# Side-chain swaps in a minibinder against a Hyphomonas CYTH domain

A binder at this site must accommodate mixed chemistry. The target, a CYTH domain-containing protein from Hyphomonas, presents strands, a short stretch of helix and its N-terminal loop, with nonpolar side chains lying among charged ones. Covering the former without stranding the latter is the problem for a 63-residue minibinder.

Target sequence: MTTKPPRYEFRCWPEDFDVHAARAAAQLDFDQTESRTDIYLLAPGRTDLTPKLRGGSVLELKARLGTRGVLERWHPVFSDAFPLDTDVLTLLAGLFPDVDARACTSPDALCAAIAGHADVRHVAKTRRKHVANGLRAEITEAACNGRVNRSIAFECEDASQLDAQLAALGLSGFANINYGAALRAPGLFGPA

Starting binder sequence: MEDKIAFEAEFKTKDEVTLYKILDMEDGVILSKQTLKEGEDEPKFTVKMLTPEQAEEAKKALN

Predicted starting complex, target first:
Amino acid sequence: MTTKPPRYEFRCWPEDFDVHAARAAAQLDFDQTESRTDIYLLAPGRTDLTPKLRGGSVLELKARLGTRGVLERWHPVFSDAFPLDTDVLTLLAGLFPDVDARACTSPDALCAAIAGHADVRHVAKTRRKHVANGLRAEITEAACNGRVNRSIAFECEDASQLDAQLAALGLSGFANINYGAALRAPGLFGPA
Amino acid sequence: MEDKIAFEAEFKTKDEVTLYKILDMEDGVILSKQTLKEGEDEPKFTVKMLTPEQAEEAKKALN
Repeated sequence: MTTKPPRYEFRCWPEDFDVHAARAAAQLDFDQTESRTDIYLLAPGRTDLTPKLRGGSVLELKARLGTRGVLERWHPVFSDAFPLDTDVLTLLAGLFPDVDARACTSPDALCAAIAGHADVRHVAKTRRKHVANGLRAEITEAACNGRVNRSIAFECEDASQLDAQLAALGLSGFANINYGAALRAPGLFGPA
Repeated sequence: MEDKIAFEAEFKTKDEVTLYKILDMEDGVILSKQTLKEGEDEPKFTVKMLTPEQAEEAKKALN
């Protein structure tokens, strides 16, 4: 096993979803299914570092390193269960001014501490997953605050491989909208 | 935006790999550390926000 590398990521939210999902499923084997609720903690004015509670319990932080064409490069910088050490709590306090880091002793306590100061978004996800040949892909239905949207997403260490896959699926022309952006976008999950 | 990895260093022992990265984020510098022990499926992570002075010291110490 190796350490976790940065990966290029692409997520699109096509209106003619079933056509695009069927095309992806004809080329890729989406043979794994997962359902869970992830909790996104939306730092005000900050899109390059995305905290979430995976399954409502494991804090994950991903950092956007840059872009290449339509692709975003993201890197996992932290993933662990509670309790969180002081350095992690200090980082969270920088993302969420006015949050008392000393109160953030559990996932529920962290969410409660942030909710008065920033958006805490519960996203119920059902995904079908493909993992092969260095490519990760998913077809996902996501629900947040009574709104449902569907996406097709990809991750790959190799930008050229990912570009080729998007072209083969006819997806290169869609906007790349990650979950943090989707949760802020009025046409997806953002406030009207 | 450009790639924000300002520095990285890898250390291997007989049964452990440690990878440090220093990331120049929009309003701060992050030191990220992954440690993967032999036989484990997932690395363990730590993360710390650094001042510019701490980042330079870390680069020297890890070089």

All structures and outcomes here come from computation, and none has been checked by experiment. Each step makes one swap in the working design, the best binder so far, and is compared with it.

## Step 1. p.Leu36Lys

Leu36, in the binder's third strand, lies against target Met1 and Thr2. Lysine is predicted to impair binding, so leucine stays. Lys36 touches the same residues, and binder Val17 also reaches Met1. A charged tip may suit the methionine less well than a branched hydrocarbon does.

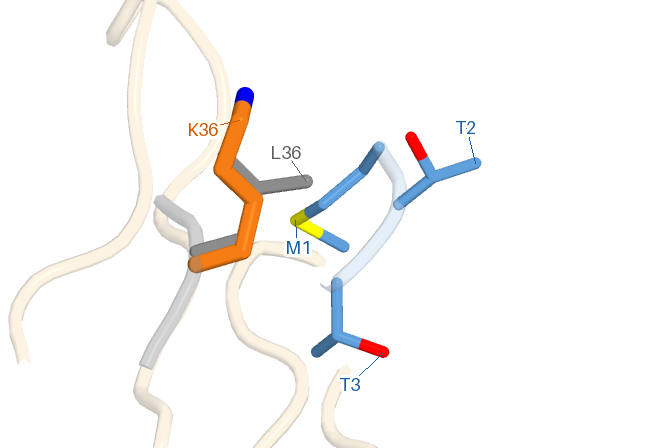
The p.Leu36Lys swap beside target Met1, Thr2 and Thr3, with the old side chain gray, the new one orange and target residues blue. Dashes in these pictures mark polar contacts in a single prediction; the discussion ignores those that don't recur across predictions.

## Step 2. p.Phe45Tyr

Phe45, in the fourth strand, rests on target Lys4 and the stretch from Pro76 to Ser79. With tyrosine, predicted binding is reduced, and the swap is dropped. The ring no longer touches Val77. Despite small gains elsewhere, binder Lys21 loses its hydrogen bond to target His75, and binder Ile30 and Ser32 lose packing. The added hydroxyl probably fits poorly and nudges the sheet.

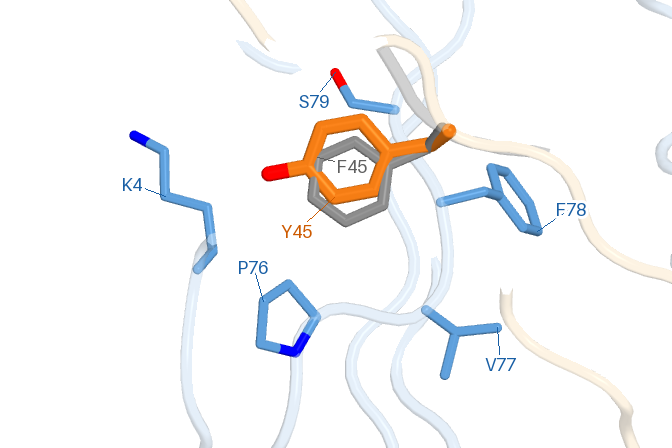
The p.Phe45Tyr swap with target Lys4 and Pro76 to Ser79.

## Step 3. p.Lys48Tyr

Lys48, further along that strand, contacts Asp87 in a target helix. The swap is predicted to impair binding and is not kept. No reliable pose emerges, so there are no new contacts to interpret, although a positive charge plausibly suits the aspartate better than a neutral ring.

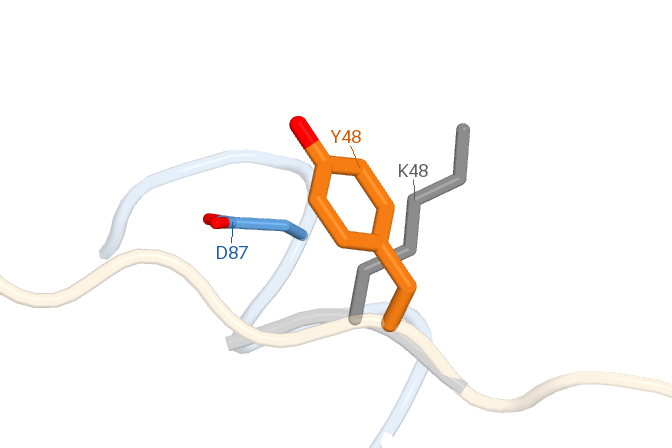
The p.Lys48Tyr swap near target Asp87.

## Step 4. p.Gln34His

Gln34, in the third strand, touches target Thr3 and Lys4 and hydrogen-bonds to the Lys4 backbone. Predicted binding is greatly reduced with histidine, and glutamine remains. The variant cannot be placed with confidence. A rigid imidazole may be unable to reproduce the reach and bonding geometry of the flexible amide.

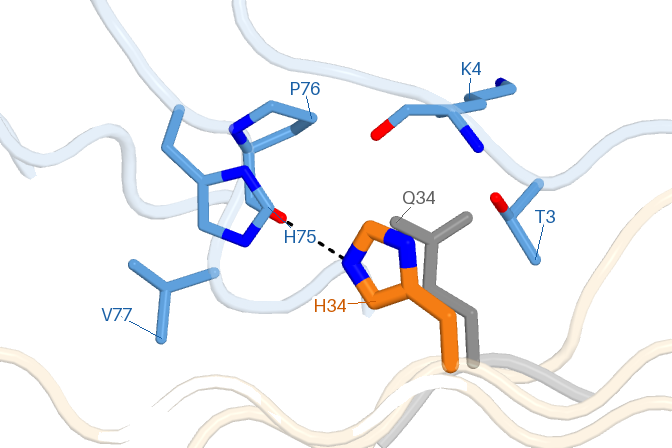
The p.Gln34His swap with target Thr3, Lys4 and His75 to Val77.

## Step 5. p.Leu19Arg

Leu19, in the second strand, sits against target Thr3. Arginine is predicted to improve binding and enters the working design. It preserves the packing and adds a hydrogen bond to Thr3. A long side chain with a polar tip seems to match threonine, which offers both a methyl and a hydroxyl group.

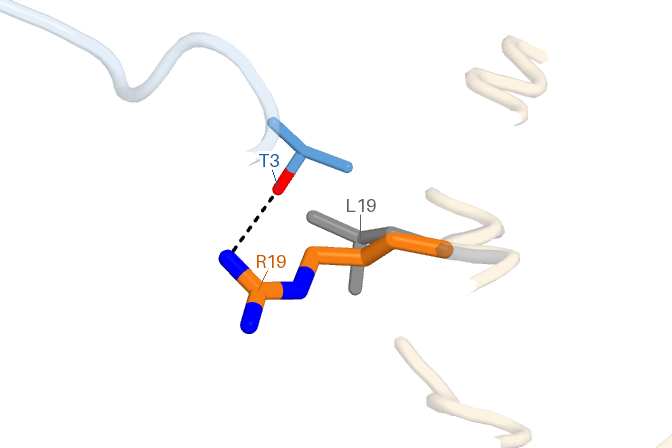
The p.Leu19Arg swap beside target Thr3.

## Step 6. p.Phe45Asn

In the working design, Phe45 covers target Pro76, Val77, Phe78 and Ser79. Asparagine is predicted to impair binding severely and is discarded. The modelled pose is uncertain, but a small amide could hardly cover this largely nonpolar patch. Together with the tyrosine result, this suggests a need for both bulk and nonpolar character.

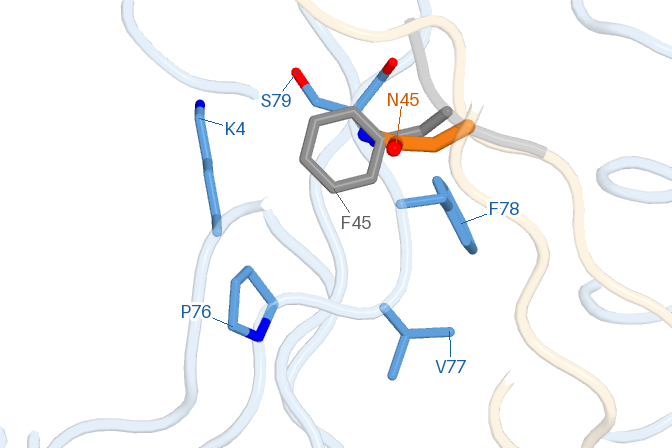
The p.Phe45Asn swap with target Lys4 and Pro76 to Ser79.

## Step 7. p.Pro43Ala

Pro43, in the loop before the fourth strand, touches target Lys4. Alanine brings a large drop in predicted binding, so proline is retained. No dependable arrangement of the complex is found. Because proline restricts the backbone, it may hold this loop in shape as well as supplying contact surface.

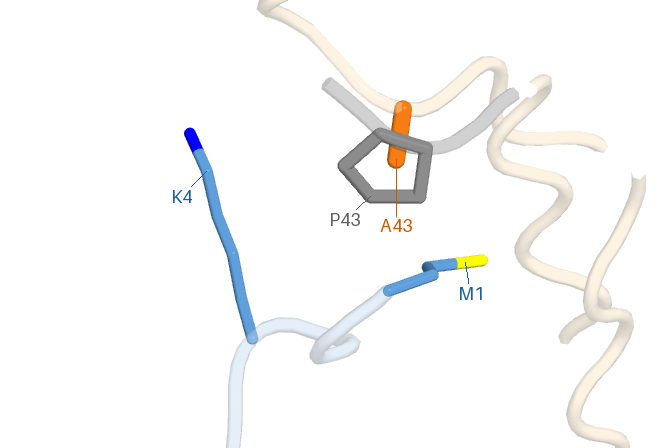
The p.Pro43Ala swap near target Met1 and Lys4.

## Step 8. p.Lys21Tyr

Lys21, in the second strand, now lies against target Pro6 and His75. Predicted binding is improved with tyrosine, which is carried forward. Tyr21 has the same partners, and its flat face probably fits their rings better than a flexible, charged chain. Elsewhere, binder Met1 gains contact with target Arg68. Binder Arg19 loses its hydrogen bond to Thr3, so the improvement does not depend on keeping that bond.

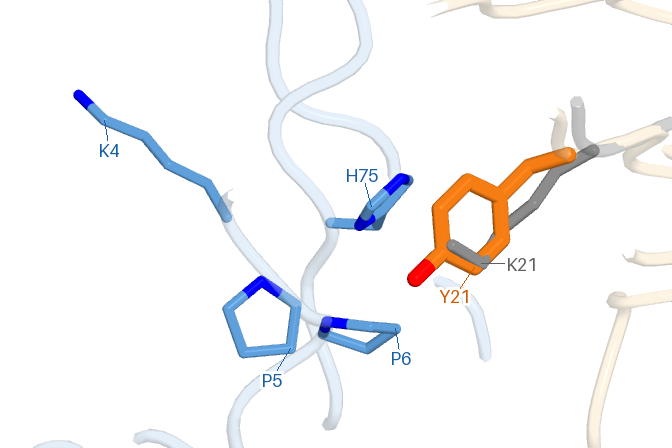
The p.Lys21Tyr swap with target Lys4, Pro5, Pro6 and His75.

## Step 9. p.Ser32Gln

Ser32, in the third strand, touches target Val77 and hydrogen-bonds to its backbone. Glutamine is predicted to impair binding and is set aside. It adds hydrogen bonds to target His75 and the Pro76 backbone, and salt bridges appear elsewhere. However, binder Leu23, Met25 and Ile30 lose contact with target Leu65, Asp48 and Leu49, respectively. The longer side chain may buy polar contacts at the expense of close packing.

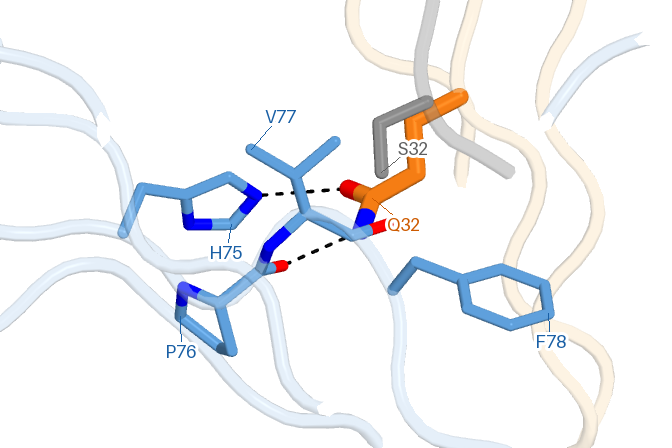
The p.Ser32Gln swap with target His75 to Phe78.

## Step 10. p.Asp3Phe

Asp3, in the binder's N-terminal loop, forms a salt bridge with target Arg73. With phenylalanine, predicted binding falls sharply, and aspartate stays. Phe3 settles on target Leu49 and Ala63 instead. The salt bridge disappears, as do the packing and backbone hydrogen bond between binder Lys4 and target Leu65. The ring appears to draw the loop away from its anchors.

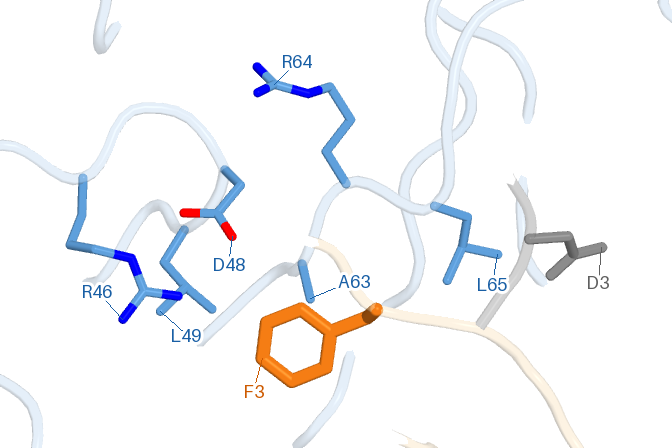
The p.Asp3Phe swap, with the old binder laid onto the new pose, near target Arg46, Asp48, Leu49 and Ala63 to Leu65.

## Step 11. p.Met49Pro

Met49, in the fourth strand, only grazes target Leu91. Predicted binding is reduced with proline, so methionine remains. Pro49 contacts target Asp87 and Leu91, but binder Val47 loses target Val77, while binder Ile30 shifts from target Leu49 to Val77. Proline lacks a backbone NH and may distort the strand.

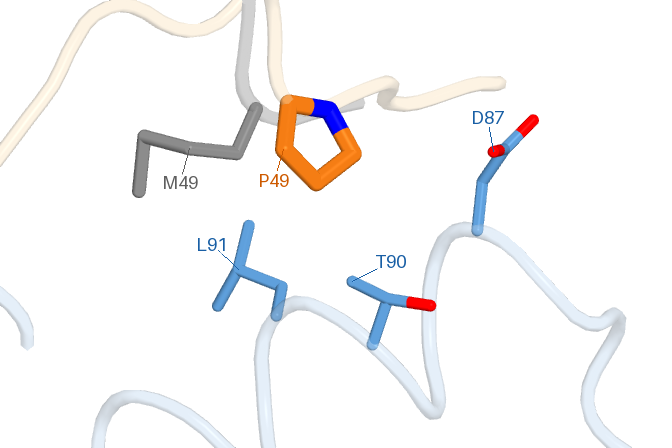
The p.Met49Pro swap with target Asp87, Thr90 and Leu91.

## Step 12. p.Asp41Lys

Asp41, in a binder loop, has no persistent partner on the target. Reversing its charge leaves predicted binding essentially unchanged, and the working design keeps aspartate. Lys41 merely brushes target Met1, consistent with a position that mostly faces solvent.

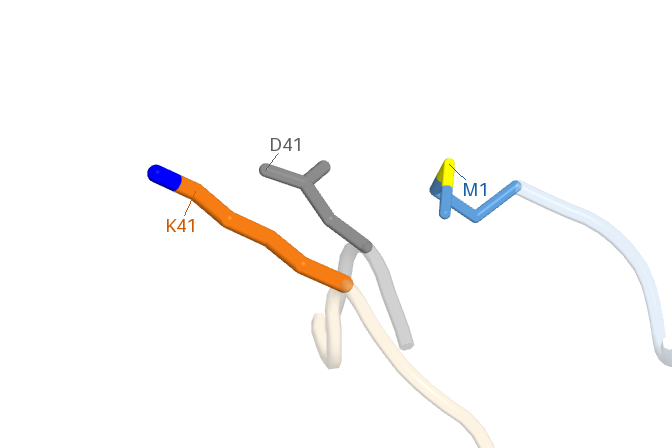
The p.Asp41Lys swap near target Met1.

## Step 13. p.Val17His

Val17, in the second strand, rests against target Met1. Histidine is predicted to impair binding and is not adopted. His17 contacts target Thr2 and Thr3 instead, hydrogen-bonding to Thr3, and binder Arg19 regains its own bond there. Yet binder Met1, Ile30 and Val47 all lose packing. As in step 9, added polar contacts apparently fail to repay lost packing.

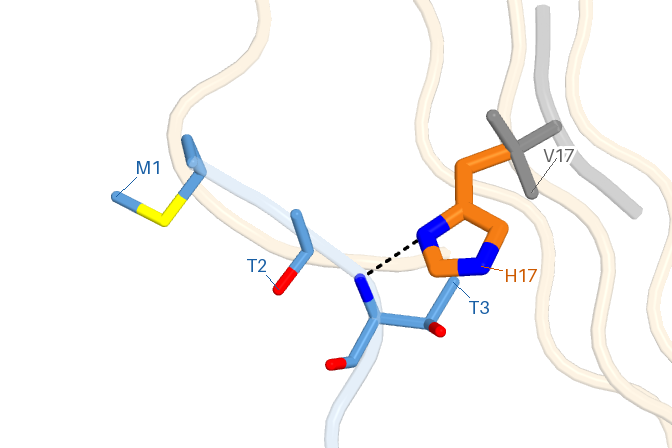
The p.Val17His swap with target Met1, Thr2 and Thr3.

## Step 14. p.Glu40Asp

Glu40, another loop residue, makes no lasting contact with the target. Predicted binding is about the same with aspartate, and the swap is not retained. Asp40 scarcely reaches target Met1, and binder Ile30 loses contact with target Leu49. Shortening a peripheral acid probably changes little.

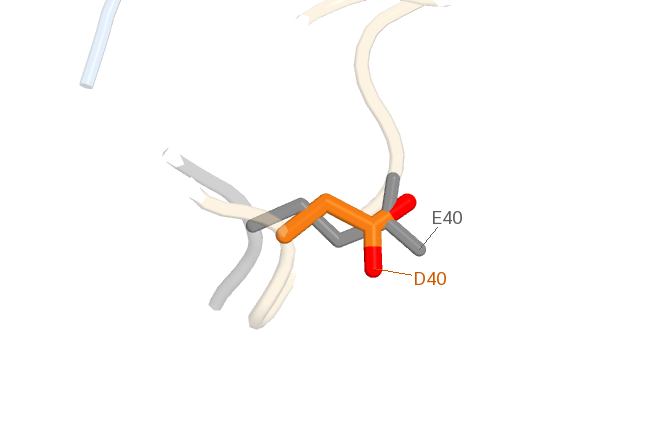
The p.Glu40Asp swap, with no target residue close enough to be drawn.

## Step 15. p.Glu2Ser

Glu2, near the binder's N terminus, lightly touches target Leu65, Gly66 and Thr67. Serine makes no appreciable difference to predicted binding, so glutamate stays. The same faint contacts persist, suggesting that neither length nor charge matters much here.

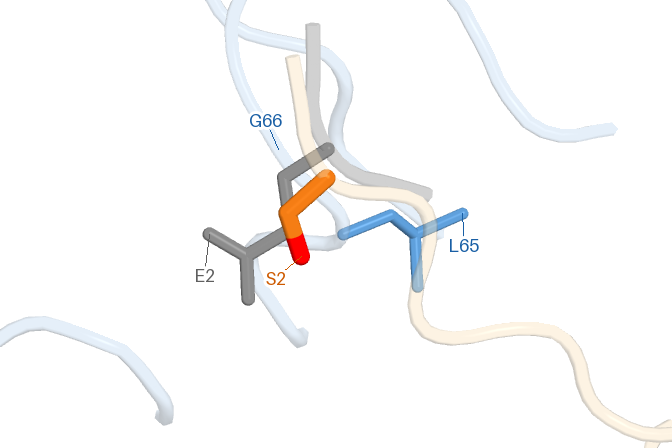
The p.Glu2Ser swap near target Leu65 and Gly66.

## The resulting design

The best design overall is p.Leu19Arg/p.Lys21Tyr. Its predicted binding is greatly improved over the start, and its interface is modelled with confidence.

Final binder sequence: MEDKIAFEAEFKTKDEVTRYYILDMEDGVILSKQTLKEGEDEPKFTVKMLTPEQAEEAKKALN

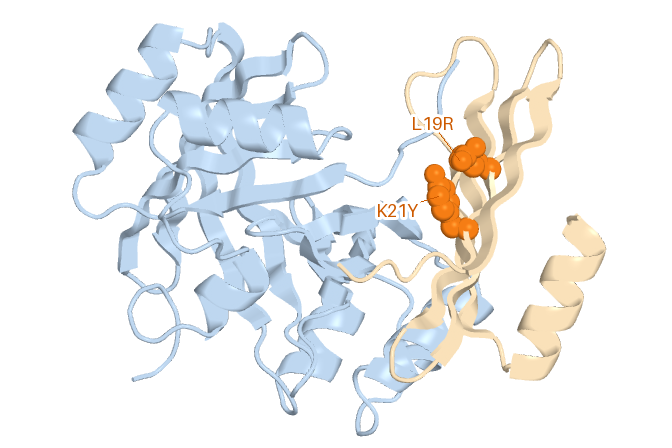
The final complex, with the target pale blue, the binder pale orange and the side chains that differ from the start as orange spheres.

## What this target wants

The predictions favor a binder sheet that engages both the target's N-terminal loop and its strands. Facing the loop, they favor nonpolar binder Val17 and Leu36 against target Met1, a long arginine at position 19 beside Thr3, and Gln34 and Pro43 at target Lys4. An aromatic residue at binder position 21 suits target Pro6 and His75.

Facing the target's strands, the preferred binder residues are a plain phenyl ring at 45, a small hydrogen-bonding serine at 32 and an acid at 3 for target Arg73. Binder Lys48 suits the helical Asp87. Binder Lys4, Ile5, Leu23, Met25, Ile30 and Val47 supply further packing, and Asp27 and Glu42 form salt bridges, though none of these was varied.

The predictions argue against polar groups at position 45, rings at 3, 34 or 48, removing proline from 43 and introducing it at 49. Positions 2, 40 and 41 tolerate the swaps tried but offer no gain. Extra hydrogen bonds are not favored when they come at the cost of existing packing.